User: What surface does this nanobody cover on its target, a CDI immunity protein domain-containing protein?

Target: MTAQEMFESMGFKKDKFDYFGLDRFIYKKPIVYEEEYLYTFVVLFDKEQKITTVYHDEYSENYDLCYDEPPAVDMELLKAINQQCKELGWM

Starting nanobody: QWQLVESGGGLVQAGGSLRLSCTASGFTFSRRANGWYRQTAGNEREWVALITTAGITYYADSVKGRFTISRDNAKNTVYLQMNSLKPEDTAVYYCTAGRQLELGDEDKLYWGQGTPVTVSS

Backbone model:
Amino acid sequence: MTAQEMFESMGFKKDKFDYFGLDRFIYKKPIVYEEEYLYTFVVLFDKEQKITTVYHDEYSENYDLCYDEPPAVDMELLKAINQQCKELGWM
Amino acid sequence: QWQLVESGGGLVQAGGSLRLSCTASGFTFSRRANGWYRQTAGNEREWVALITTAGITYYADSVKGRFTISRDNAKNTVYLQMNSLKPEDTAVYYCTAGRQLELGDEDKLYWGQGTPVTVSS
């Protein structure tokens, strides 16, 4: 199972994040609570620095002030991240 | 409602240094990515540096190793330390703020007024 298939099974979409010519890509997933969009959960892979960043972005206008928890990485997400690092040759 | 105000520009000789500052008023920088752009006369604005919400930094190749972007969230201020300046660095420098996923769309960024920097030989 490819990393992309693992991320997509969890509701993420792969997207380019190569603005400014930087060698990066993301998986992003909208987070919805009671049918209301809150923010986007993002997993970013920086191929130049060989790092992965996990963060929330695109907060809804009505929700920006209410959410302060850092993003969590459960075991399913960790497995997908590890598979992506393997495919990139980082491990 | 909120503004970005740059300062620290001016005239400097080649090989010198300047530190640009950009302060937000009205809202905090938290949960925003910040960047610096520059524009020379007759050209499109070009990206210079970016600091993400998590504090990860990125630089255009033309300034890598010479410029450093940093942020002090308590002061709502982003900085650009410019070292080893060259005449080619002469431009009006703009700071920006925006959502990290929207950085490639200049229309969705918040922009300062710009601060001119002149590097003489």

Expert: It covers several strands, the adjoining loops and a helical stretch, including the target's hydrophobic Phe20 and Leu22 and an acidic region around Asp57, Glu58 and Asp64. All structures and outcomes here are computed, not measured. Numbering runs sequentially along each chain, without an antibody scheme.

User: The first trial puts alanine in place of Arg99 in the binder's CDR3. The arginine lies against target Glu58 and hydrogen-bonds to Tyr59's backbone. Does this undermine predicted binding?

Expert: No, the prediction improves, making this the running best. Ala99 keeps only the Glu58 contact, so holding the flexible arginine in place may cost more than its hydrogen bond returns.

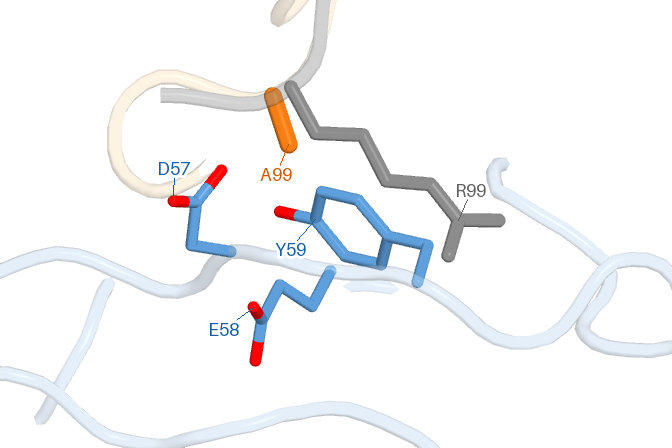
Alanine (orange) in place of Arg99 (gray), with target Asp57, Glu58 and Tyr59 (blue). Here and below, any dashes link polar atoms that lie close in one sampled model; the text goes by what most predictions agree on, which may be fewer bonds.

User: Next come phenylalanine in place of Thr28 (CDR1), isoleucine in place of Leu50 (CDR2) and tyrosine in place of Gln100 (CDR3). The originals touch target Leu65, Phe20 and Tyr55 respectively, and Gln100's backbone bonds to target Asp57. Better, worse or a tie?

Expert: Worse, as predicted. The variant cannot be placed reliably on the target, so contacts offer no explanation and no single swap takes the blame.

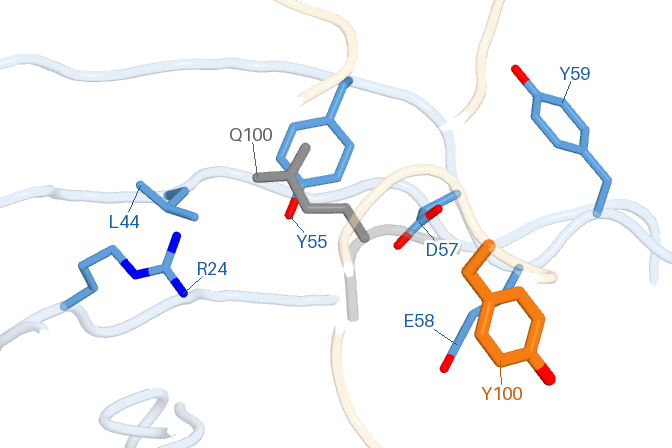
Tyrosine in place of Gln100, overlaid on the earlier pose, with target Tyr55 and Asp57.

User: Take aspartate in place of Tyr58, a CDR2 residue resting on target Leu22, Arg24 and Asp46 and hydrogen-bonding to the last. A stronger binder or a weaker one?

Expert: A much weaker one in the prediction, with no dependable pose. The swap probably strips away the ring's packing and brings a negative charge near Asp46.

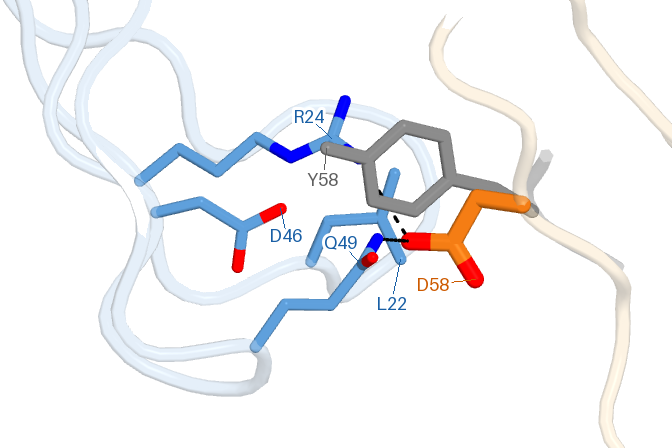
Aspartate in place of Tyr58, with target Leu22, Arg24 and Asp46.

User: Does asparagine in place of Ile56, which touches target Ile51 from CDR2, reduce affinity?

Expert: Yes, predicted affinity falls. Asn56 still meets Ile51 and adds a hydrogen bond to target Thr53, but that apparently cannot replace a hydrophobic pairing.

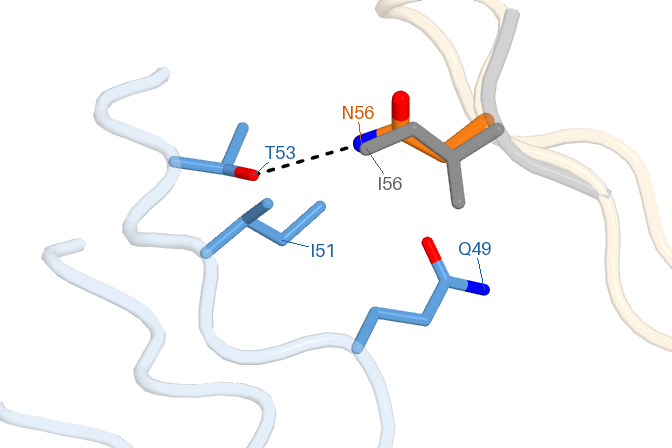
Asparagine in place of Ile56, with target Ile51 and Thr53.

User: Now CDR3 gets tyrosine in place of Ala99, asparagine in place of Asp105 and glutamate in place of Asp107. Only the alanine has a steady partner, target Glu58. Tighter, looser or the same?

Expert: Much tighter, by prediction, and all three swaps enter the running best. Tyr99 lies across target Asp57, Glu58 and Tyr59 and hydrogen-bonds to Asp64. Binder Thr28 and Arg31 also gain bonds to the helical backbone. Asn105 and Glu107 make no lasting contact, so the tyrosine is a plausible cause, though this trial does not isolate it.

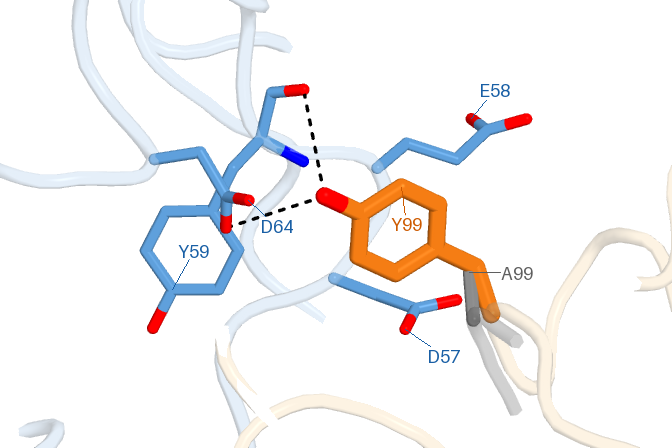
Tyrosine in place of Ala99, with target Asp57, Glu58, Tyr59 and Asp64.

User: Is arginine in place of Tyr99, the ring making those contacts, an improvement?

Expert: No, it is a large predicted step backward. Arg99 touches target Glu58 and bonds to Tyr59's backbone, while binder Thr28 and Arg31 lose links to target Asp64. With positions 105 and 107 unchanged, this shows the tyrosine matters, perhaps partly by steadying CDR1.

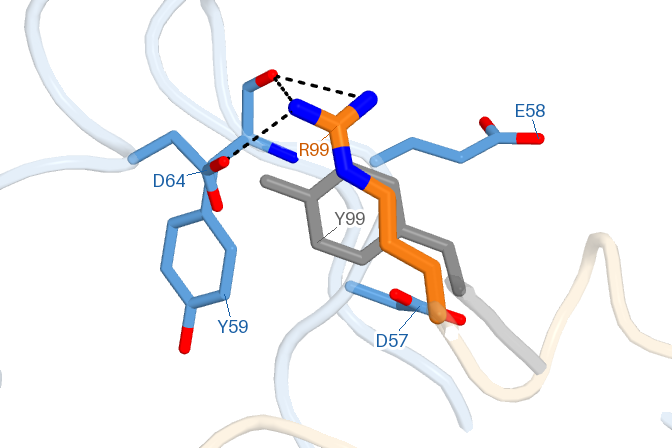
Arginine in place of Tyr99, with target Glu58, Tyr59 and Asp64.

User: Consider histidine in place of Glu102, which sits against target Glu58 from CDR3. Does it undermine what the running best does well?

Expert: No, it is predicted to build on it, and becomes the running best. His102 keeps the contact and adds a hydrogen bond to Glu58, while binder Gln100 picks up target Phe17. Trading repulsion between two acids for a bond likely helps.

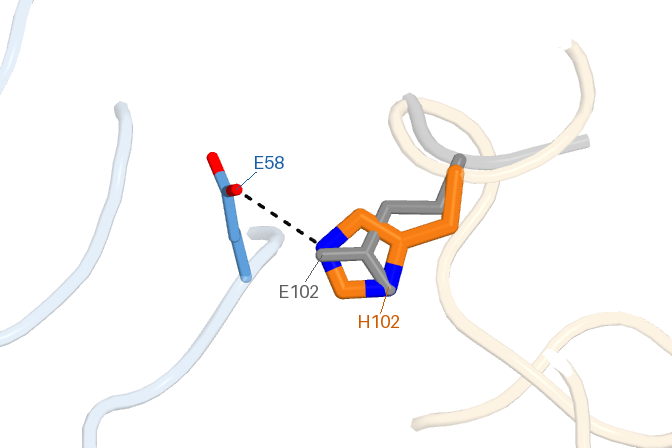
Histidine in place of Glu102, with target Glu58.

User: How would you tag glycine in place of His102, target Glu58's new partner: better, worse or tie?

Expert: Far worse, as modelled. The binder shifts, leaving Gly102 just grazing target Asp18, Tyr19, Phe20 and Arg24. Binder Arg31 gains a salt bridge to target Asp68 but leaves Tyr59 and Tyr63. Without a side chain here, CDR3 may lose both an anchor and some stiffness.

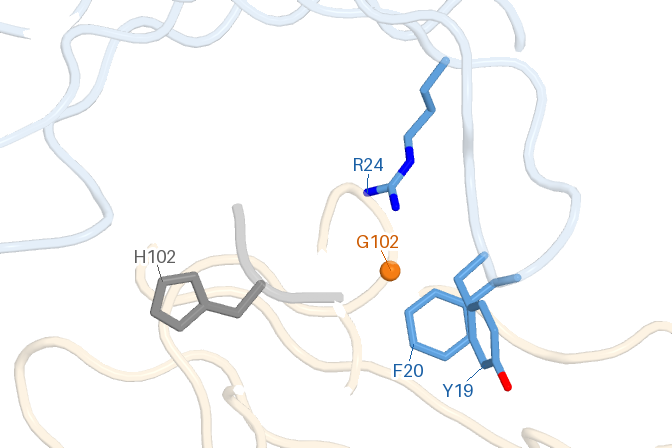
Glycine in place of His102, with the old binder overlaid on the new pose near target Tyr19, Phe20 and Arg24.

User: And leucine in place of His102, at that same contact: stronger or weaker?

Expert: Weaker, the prediction says. Leu102 touches target Glu58 without the hydrogen bond, and binder Gln100 loses target Phe17. Bulk alone seems to do only part of histidine's job.

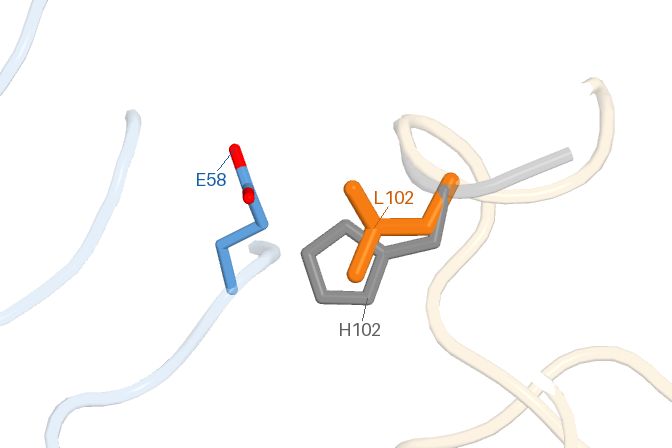
Leucine in place of His102, with target Glu58.

User: This trial combines tyrosine in place of Arg31, isoleucine in place of Leu50 and methionine in place of Tyr99. Arg31 touches target Tyr59, bonds to the backbone of Tyr63, Asp64 and Cys66, and forms a salt bridge with Asp64. Leu50 only brushes target Arg24, and Tyr99 spans target Asp57 to Tyr59. Does affinity drop?

Expert: Yes, computed affinity drops sharply. Tyr31 touches only target Leu65, Ile50 meets Phe20, and Met99 keeps Glu58 and Tyr59. Binder Arg32 also loses its salt bridge to Asp64. The missing CDR1 bonds may contribute, but the swaps cannot be separated.

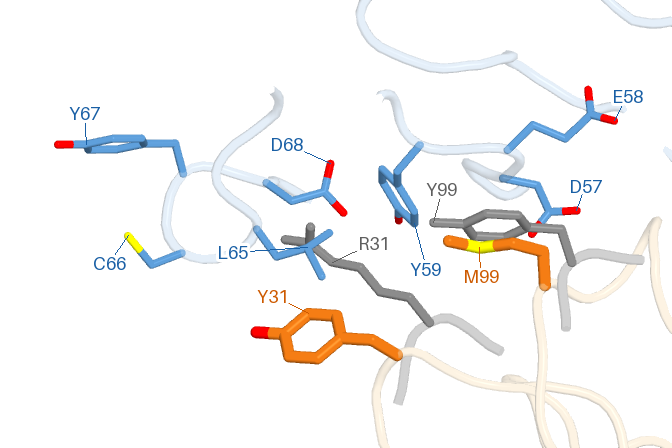
Tyrosine in place of Arg31 and methionine in place of Tyr99, with target Glu58, Tyr59 and Leu65.

User: What is the verdict on valine in place of Tyr99, over target Asp57 to Tyr59: tighter, looser or the same?

Expert: Much looser, as computed. Val99 reaches only Glu58, and CDR1 loses bonds to the target's backbone, despite new salt bridges elsewhere. Valine is probably too short to cover this stretch.

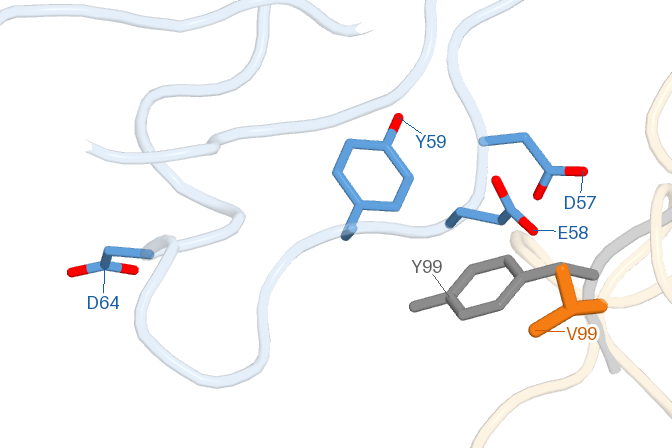
Valine in place of Tyr99, with target Asp57, Glu58 and Tyr59.

User: Next are serine in place of Arg31, alanine in place of Arg32 and phenylalanine in place of Tyr99. Both arginines pair with target Asp64, and the tyrosine covers that same stretch. An improvement?

Expert: No, a predicted step backward. Phe99 retains the ring's packing, but Ser31 keeps only target Tyr59 and Ala32 has no steady partner. That suggests the lost arginine bonds are costly, although no swap is isolated here.

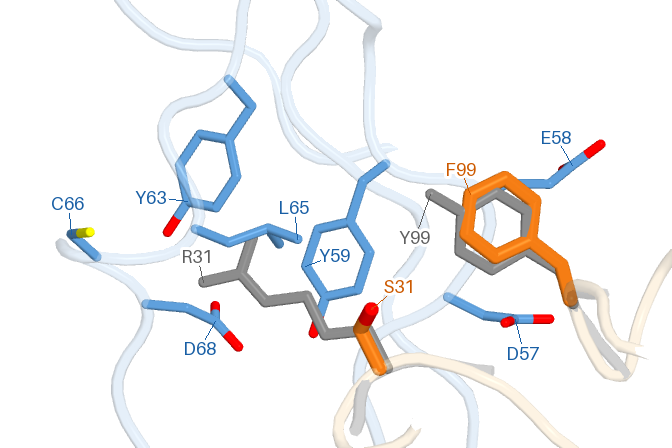
Serine in place of Arg31 and phenylalanine in place of Tyr99, with target Asp57, Glu58, Tyr59 and Tyr63.

User: Does lysine in place of Tyr99, against the target's acidic Asp57 and Glu58 and neighboring Tyr59, undermine the running best?

Expert: Yes, predicted binding suffers badly. Lys99 touches Glu58 and bonds to Tyr59's backbone, while binder Thr28 and Arg31 lose bonds to the helix. Shape appears to count for more here than opposite charge.

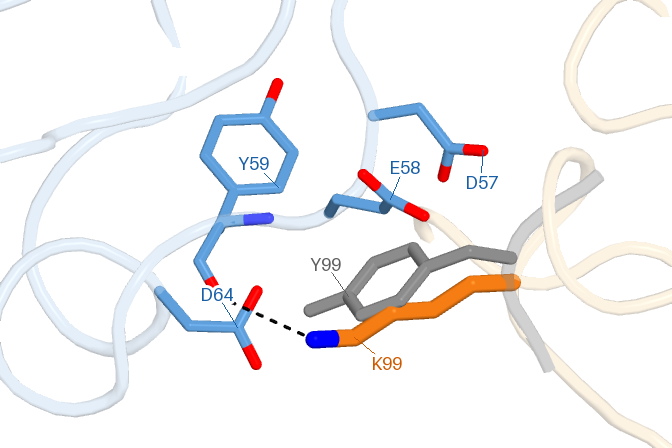
Lysine in place of Tyr99, with target Asp57, Glu58 and Tyr59.

User: Arginine in place of Tyr99 comes up again, now alongside binder His102, replacing the same ring contacts. Better, worse or tie?

Expert: Far worse in the prediction. Arg99 contacts target Glu58 and Tyr59 and even forms a salt bridge with Asp64, yet CDR1 loses bonds to the backbone of Tyr63, Asp64 and Cyst66's loop. The new charge pair apparently cannot make up for the ring.

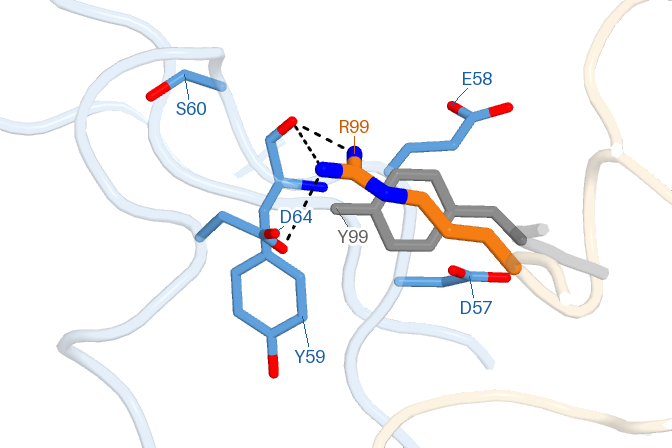
Arginine in place of Tyr99, with target Glu58, Tyr59, Ser60 and Asp64.

User: With asparagine in place of Tyr99, again facing target Asp57 to Tyr59, is the binder stronger or weaker?

Expert: It is expected to be much weaker. Asn99 reaches Asp57 and Glu58 but misses Tyr59, and CDR1 again loses bonds to the helix. A small amide seems unable to stand in for a broad ring.

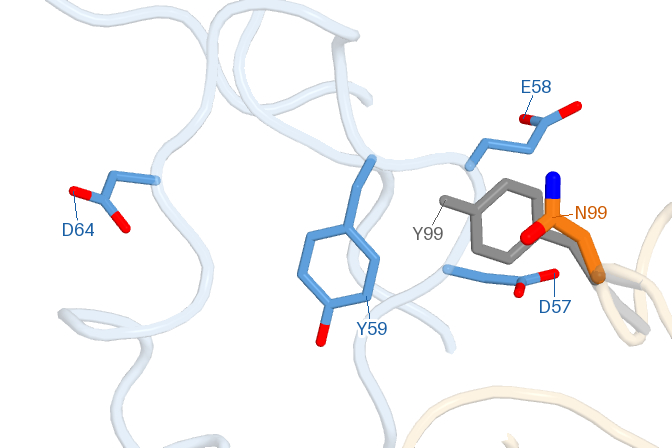
Asparagine in place of Tyr99, with target Asp57, Glu58 and Tyr59.

User: Take tryptophan in place of Arg31, which touches target Tyr59, pairs with Asp64 and bonds to the nearby backbone. Does that reduce affinity?

Expert: Yes, modelled affinity falls steeply. Trp31 rests on target Tyr59 and Leu65 without those polar bonds, and binder Thr28 and Arg32 lose their hold on Asp64. Packing alone probably cannot replace arginine's charge and hydrogen-bond donors.

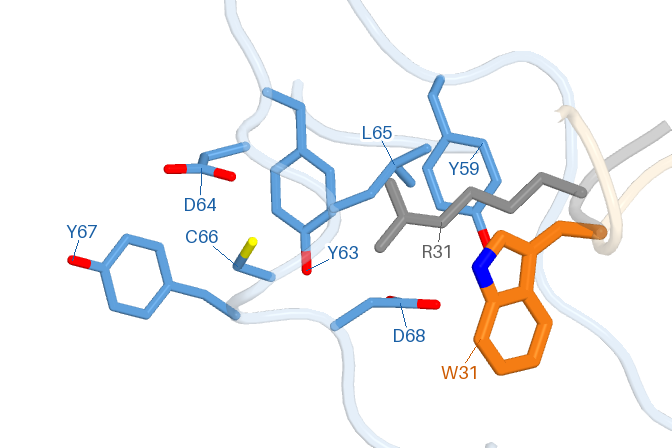
Tryptophan in place of Arg31, with target Tyr59, Asp64 and Leu65.

User: Which design comes out best overall?

Expert: The one carrying Tyr99, His102, Asn105 and Glu107, which has a confidently modelled interface and is predicted to bind far better than the start.

Final nanobody: QWQLVESGGGLVQAGGSLRLSCTASGFTFSRRANGWYRQTAGNEREWVALITTAGITYYADSVKGRFTISRDNAKNTVYLQMNSLKPEDTAVYYCTAGYQLHLGNEEKLYWGQGTPVTVSS

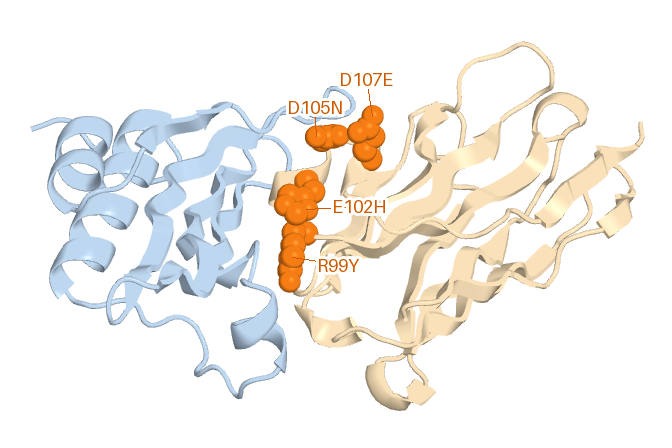
The final complex, with the target pale blue, the binder pale orange and side chains that differ from the start as orange spheres.

User: What does this target want from a binder?

Expert: The predictions favor tyrosine at binder position 99, spread across target Asp57, Glu58 and Tyr59. Phenylalanine packs similarly but is never tried alone. They favor arginine at 31, holding target Asp64 and the nearby backbone with help from binder Thr28 and Arg32, and a hydrogen-bonding histidine at 102 facing target Glu58. In CDR2, they favor hydrophobic Ile56 against target Ile51, and Tyr58 against target Leu22, Arg24 and Asp46.

Binder Tyr37, Trp47 and Leu103 cover target Phe20, while the backbones of binder Gln100 and Leu101 bond to target Asp57, though no swap tests these individually.

The predictions disfavor small or long, flexible side chains at 99, even positively charged ones, as well as tryptophan at 31, asparagine at 56 and glycine or leucine at 102. They also argue against acids at 58 and 102, where the target presents acids of its own.